The target is a DUF982 domain-containing protein from Mesorhizobium liriopis.

Target sequence: MEHLSFHTPLVIFARDPSEVVLISTVAEALAFLFVRAQREDNRHWKAALESCRIAELGRGTTTAARSTFVAAIRQAGMLVDVNLAAI

Starting nanobody, numbered sequentially along the chain: QVQLQESGGGLVQAGGSLRLSCAASGRTFSYVAMGWFRQAPGKEREFVAAIVRITGATKYVDSVKGRFTISRDNSKNTVYLEMNSLKPEDTAVYYCGALKYVNLDNVPPENVDYWGQGTQVTVSS

Every structure and binding outcome here comes from computation, not experimental measurement.

What does Lys100Arg/Val102Ile do in the nanobody's CDR3 loop?

Result: Predicted binding is stronger, and this becomes the working design. Both positions keep their backbone hydrogen bonds and packing along a target strand, 100 with Leu22 and 102 with Val20. Arg100 adds a salt bridge to the target's Glu28, a plausible source of the gain, though the two substitutions cannot be credited separately.

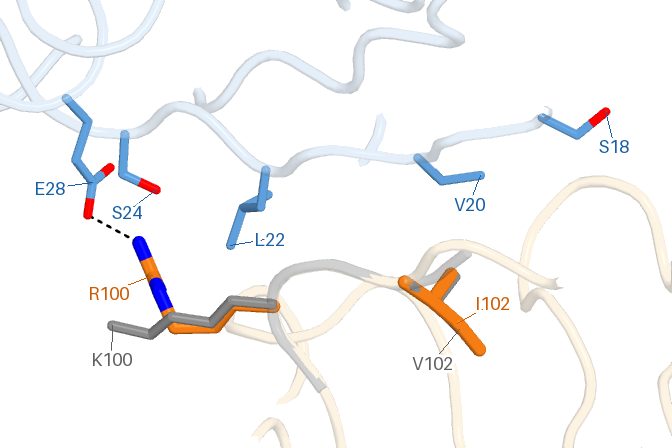
Lys100Arg/Val102Ile near target Val20, Leu22 and Glu28, with old side chains gray, new ones orange and target residues blue. These views use one predicted model apiece and draw its polar contacts as dashes; the text counts only contacts that most of the models share.

How does Arg100Ile fare at one of those positions?

Result: The predicted effect is strongly negative, with no reliable placement for the nanobody. Isoleucine cannot pair with the target's Glu28. Lysine bound in the model without that salt bridge, however, so the short, branched shape may also fit poorly beside Leu22.

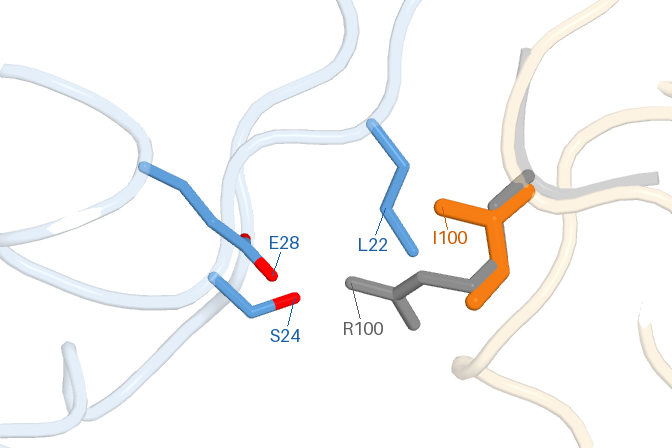
Arg100Ile with target Leu22, Ser24 and Glu28.

What about Leu104Tyr, farther along CDR3?

Result: Predicted binding is much weaker, and the complex becomes uncertain. Leu104 makes a backbone hydrogen bond to the target's Ser18. Tyrosine has the same backbone, so its bulky ring may be the difficulty.

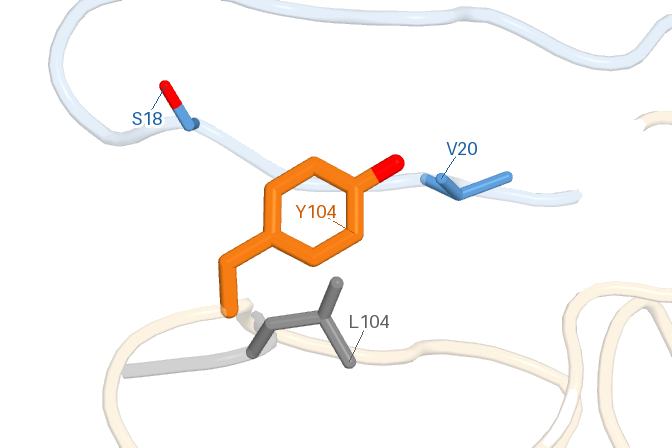
Leu104Tyr with target Ser18 and Val20.

What happens with Ile102Gln?

Result: This design has far weaker predicted binding and no dependable pose. Ile102 lies against the target's Val20, and a polar amide is probably a poor partner for that hydrophobic side chain.

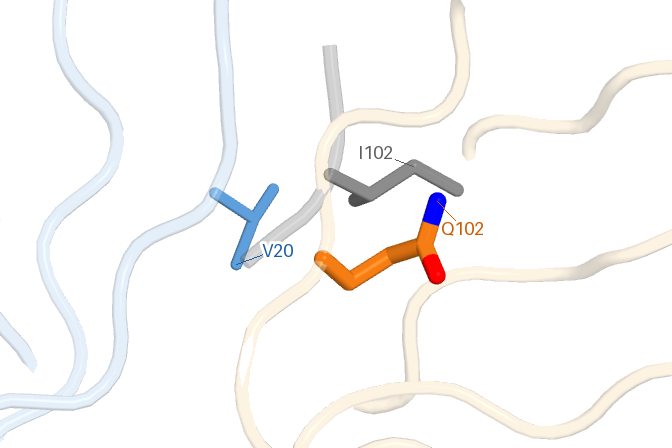
Ile102Gln with target Val20.

How does the neighboring CDR3 position respond to Tyr101Met?

Result: The predicted effect is positive, and Met101 joins the working design. Methionine still rests on the target's Glu19 and Val21, but tyrosine's hydrogen bond to Glu19 disappears, as does the backbone bond from binder Leu104 to target Ser18. Those losses don't explain a gain; perhaps the flexible side chain fits the strand more comfortably.

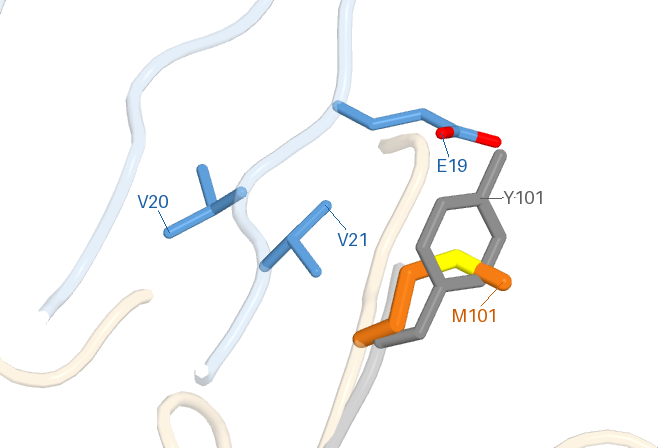
Tyr101Met with target Glu19, Val20 and Val21.

What comes of Val52Ile/Ile102Asp, spanning CDR2 and CDR3?

Result: Predicted binding is far weaker, and no trustworthy arrangement emerges. Both original residues touch the target's Val20. Given the glutamine result, burying a charge at 102 is the likely problem, though crowding from Ile52 could contribute.

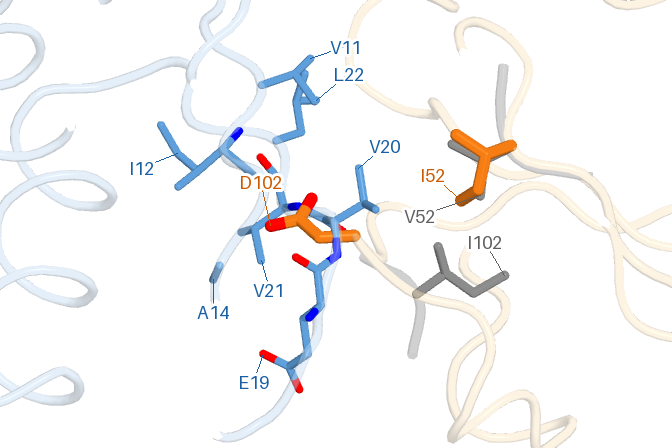
Val52Ile/Ile102Asp laid onto the earlier design's pose, with target residues including Val11, Val20 and Leu22.

What does Tyr31His do in CDR1?

Result: Its predicted effect is strongly negative, leaving the binding position unresolved. Tyr31 only grazes the target's Leu22 and Leu84, so direct contacts offer little explanation. It may help hold the nanobody's loops in shape.

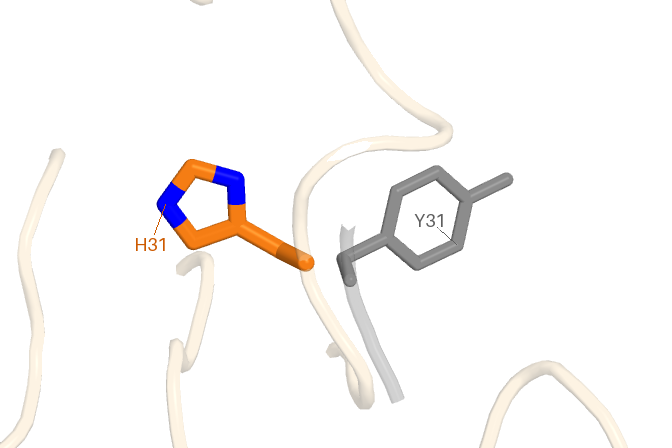
Tyr31His, with no target residue close enough to be drawn.

How does the CDR3 pair Met101Tyr/Pro108Lys perform?

Result: Predicted binding is weaker. Tyr101 recovers its hydrogen bond to the target's Glu19, while neither residue at 108 makes lasting contact with the target. The decline fits the earlier preference for methionine, but losing proline could also loosen the loop.

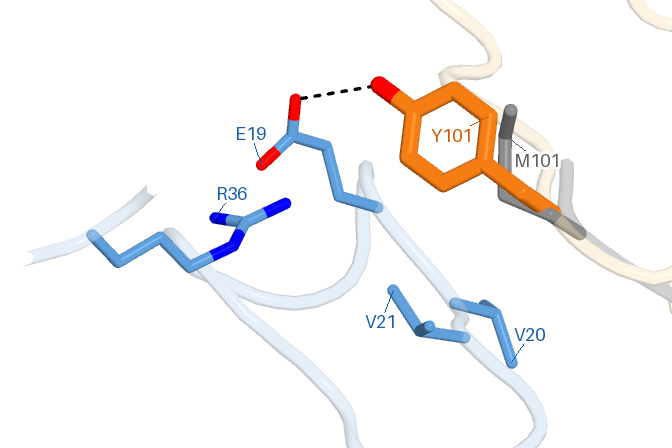
Met101Tyr with target Glu19, Val20, Val21 and Arg36.

What follows from Ile54Val in CDR2?

Result: The predicted effect is negative. Ile54 nestles among the target's Val11, Phe13, Asp81 and Leu84. Valine keeps Phe13 and picks up Ile87 but loses the others, suggesting it is too small to fill this largely hydrophobic patch.

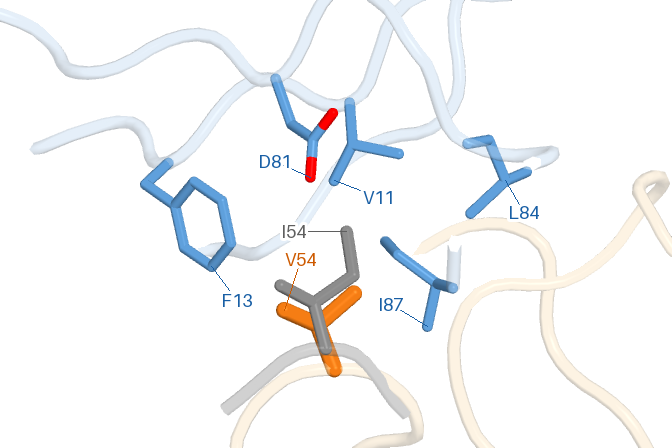
Ile54Val with target Val11, Phe13, Asp81, Leu84 and Ile87.

And Thr55Val, next door?

Result: Here predicted binding is weaker. Threonine and valine have similar shapes and both lean on the target's Phe13, so the contacts don't account for the difference. Threonine's hydroxyl may suit the local solvent exposure or loop structure.

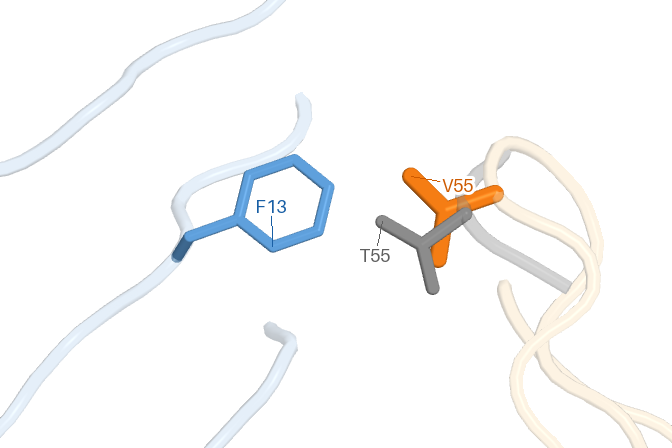
Thr55Val with target Phe13.

What is the effect of Thr55Ser/Ile102Asn?

Result: Predicted binding is much weaker, with no clear docking arrangement. Serine removes a methyl group near the target's Phe13, and asparagine puts another polar group beside Val20. The pattern at 102 points to asparagine, although this pair does not isolate it.

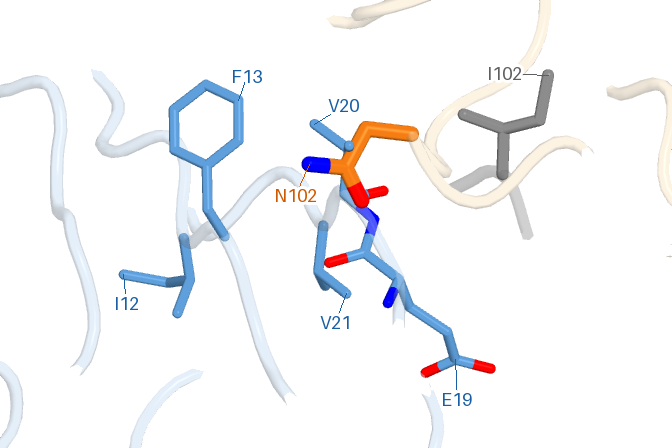
Ile102Asn laid onto the earlier design's pose, with target residues including Phe13, Val20 and Val21.

How does Phe29Leu play out in CDR1?

Result: Predicted binding is stronger, so Leu29 is carried into the working design. Phenylalanine was touching the target's Ala85, whereas leucine also reaches Pro9 and Leu84. The smaller side chain appears to settle better between the target's loop and helix.

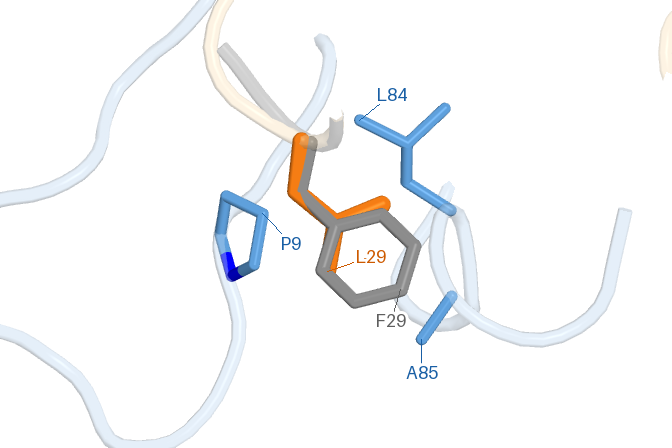
Phe29Leu with target Pro9, Leu84 and Ala85.

What does Thr55Asn/Met101Tyr bring?

Result: Together they have a negative predicted effect. Asn55 only brushes the target's Phe13. Tyr101 hydrogen-bonds to target Glu19, and binder Leu104 regains its backbone bond to Ser18, yet these additions evidently do not offset the cost of the pair.

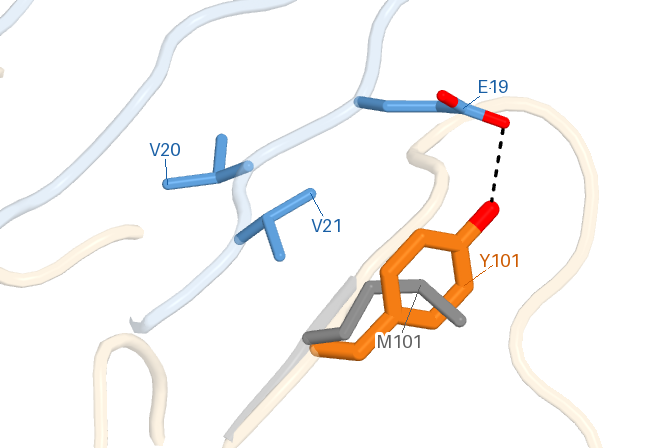
Met101Tyr, from the paired design, with target Glu19, Val20 and Val21.

What does Met101Tyr do alone?

Result: Predicted binding is weaker. Tyrosine covers the same target residues, Glu19 and Val21, and adds its hydrogen bond to Glu19. That bond may gain little over bonds to water. This substitution could by itself explain why both pairs containing it fell short.

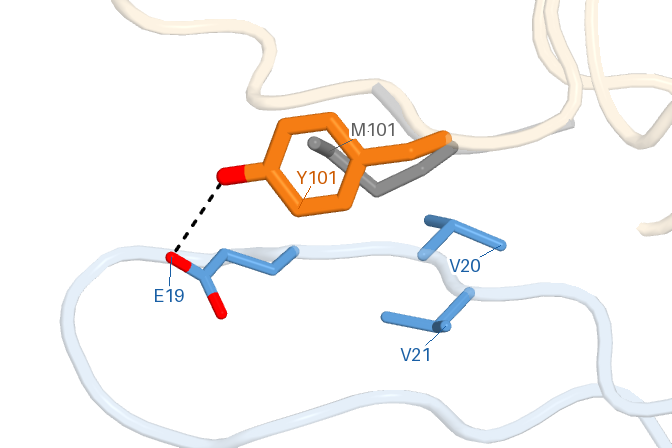
Met101Tyr with target Glu19, Val20 and Val21.

How does Val32Met fare in CDR1?

Result: The predicted effect is strongly negative, and the nanobody cannot be placed with confidence. Val32 sits against the target's Val11, Val20 and Leu22. Methionine is also hydrophobic, so its extra length probably overfills a snug site.

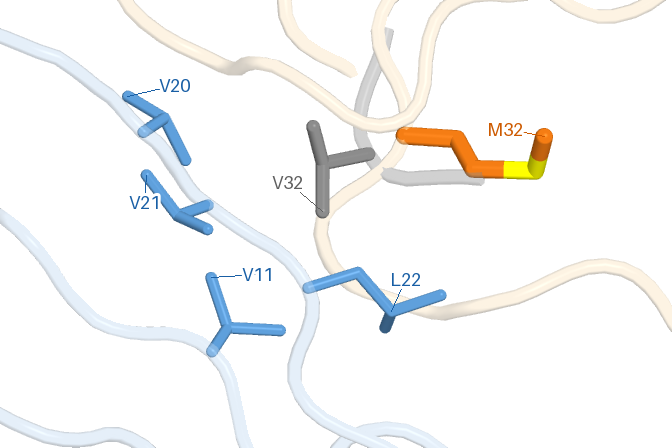
Val32Met laid onto the earlier design's pose, with target Val11, Val20, Val21 and Leu22.

What about Arg53Asn in CDR2?

Result: This design has weaker predicted binding. Arg53 lies against the target's Ile87, while asparagine makes no consistent contact. Arginine's long reach seems useful here, even without a salt bridge.

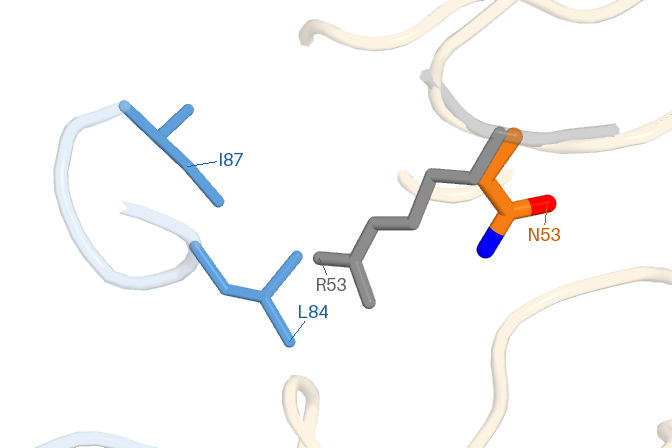
Arg53Asn with target Leu84 and Ile87.

What happens with Ile54Arg/Met101Tyr?

Result: Predicted binding is far weaker. Arg54 stays on the target's Phe13 and forms a salt bridge with Asp81, but gives up Val11 and Leu84. Tyr101 again bonds to Glu19, and binder Leu104 bonds to and rests on target Ser18. The new polar contacts apparently cannot repay the lost hydrophobic packing and the return to tyrosine.

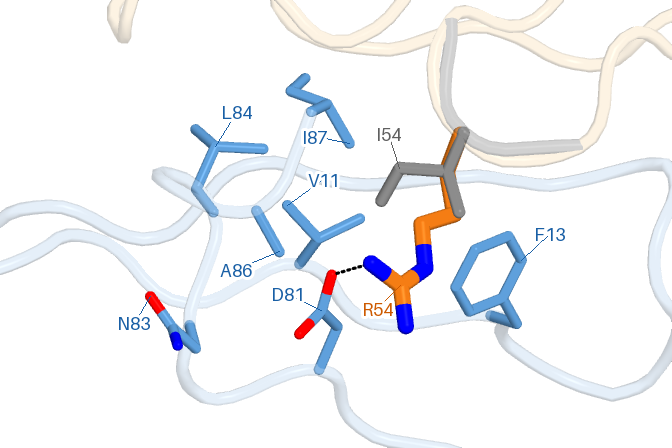
Ile54Arg, from the paired design, with target residues including Val11, Phe13, Asp81 and Leu84.

How does Ile54Arg behave by itself?

Result: The predicted effect is negative, though less severe than with the pair. Arginine contacts the target's Phe13 and Ile87, forms the Asp81 salt bridge and hydrogen-bonds to the backbone of Asn83. Like valine, it loses Val11 and Leu84, which suggests those contacts are central to this position.

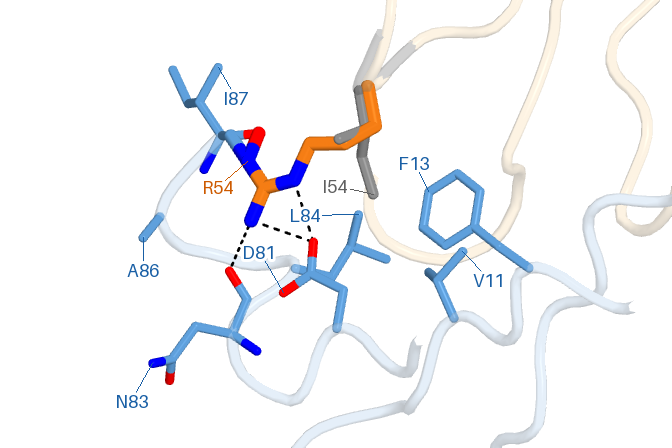
Ile54Arg with target residues including Phe13, Asp81, Asn83 and Ile87.

What does Thr55Asn do on its own?

Result: Predicted binding is essentially unchanged, and the working design keeps Thr55. Asparagine makes only glancing contact with the target's Phe13, so close packing here seems dispensable. Since valine keeps that contact and does worse, polarity may matter more.

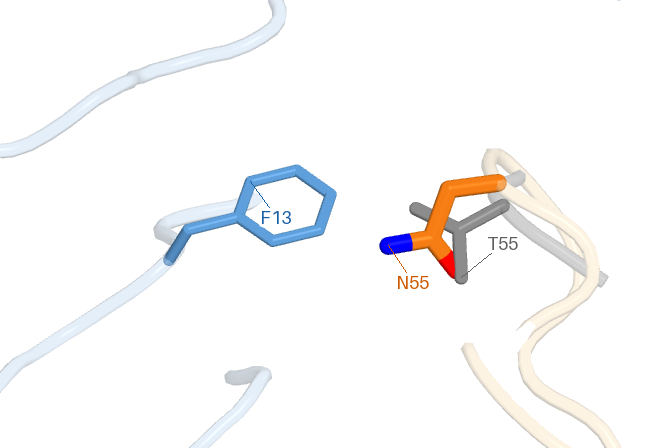
Thr55Asn with target Phe13.

The best design overall is Phe29Leu/Lys100Arg/Tyr101Met/Val102Ile, with a confidently modelled interface and much stronger predicted binding than the starting nanobody.

Final sequence: QVQLQESGGGLVQAGGSLRLSCAASGRTLSYVAMGWFRQAPGKEREFVAAIVRITGATKYVDSVKGRFTISRDNSKNTVYLEMNSLKPEDTAVYYCGALRMINLDNVPPENVDYWGQGTQVTVSS

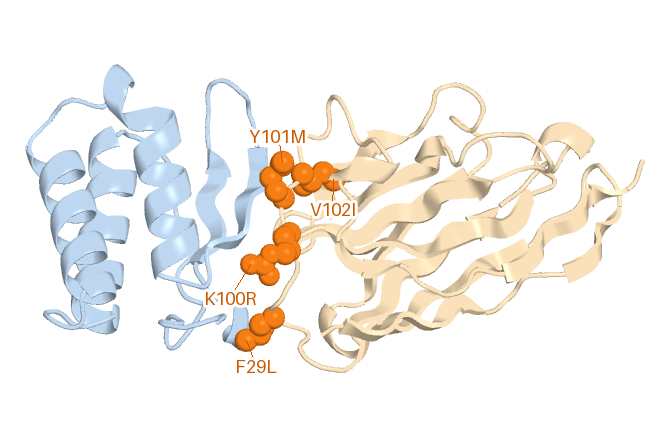
The whole final complex, with the target pale blue, the binder pale orange and side chains that differ from the start as orange spheres.

For this target, the predictions favor a CDR3 that pairs backbone to backbone with the strand carrying Val20 and Leu22. On the binder, position 100 suits a long, positive side chain that reaches target Glu28. Position 101 favors methionine over tyrosine against Glu19 and Val21, and 102 favors a branched hydrophobic residue against Val20. Every design with a polar or charged residue at 102 does far worse.

The other loops supply closely sized hydrophobic contacts. The predictions favor binder Leu29 against target Pro9, Leu84 and Ala85, compact Val32 against Val11, Val20 and Leu22, and Ile54 spanning Val11, Phe13 and Leu84. Binder Val52 also rests on Val20, and long Arg53 reaches Ile87. Position 55 accepts polar threonine or asparagine, and Tyr31 is worth keeping despite its slight contact.

The predictions argue against isoleucine at binder position 100, extra bulk at 32 or 104, and shrinking 54 or trading its hydrophobic packing for a salt bridge. On this surface, a well-fitting side chain often fares better than one that adds a hydrogen bond.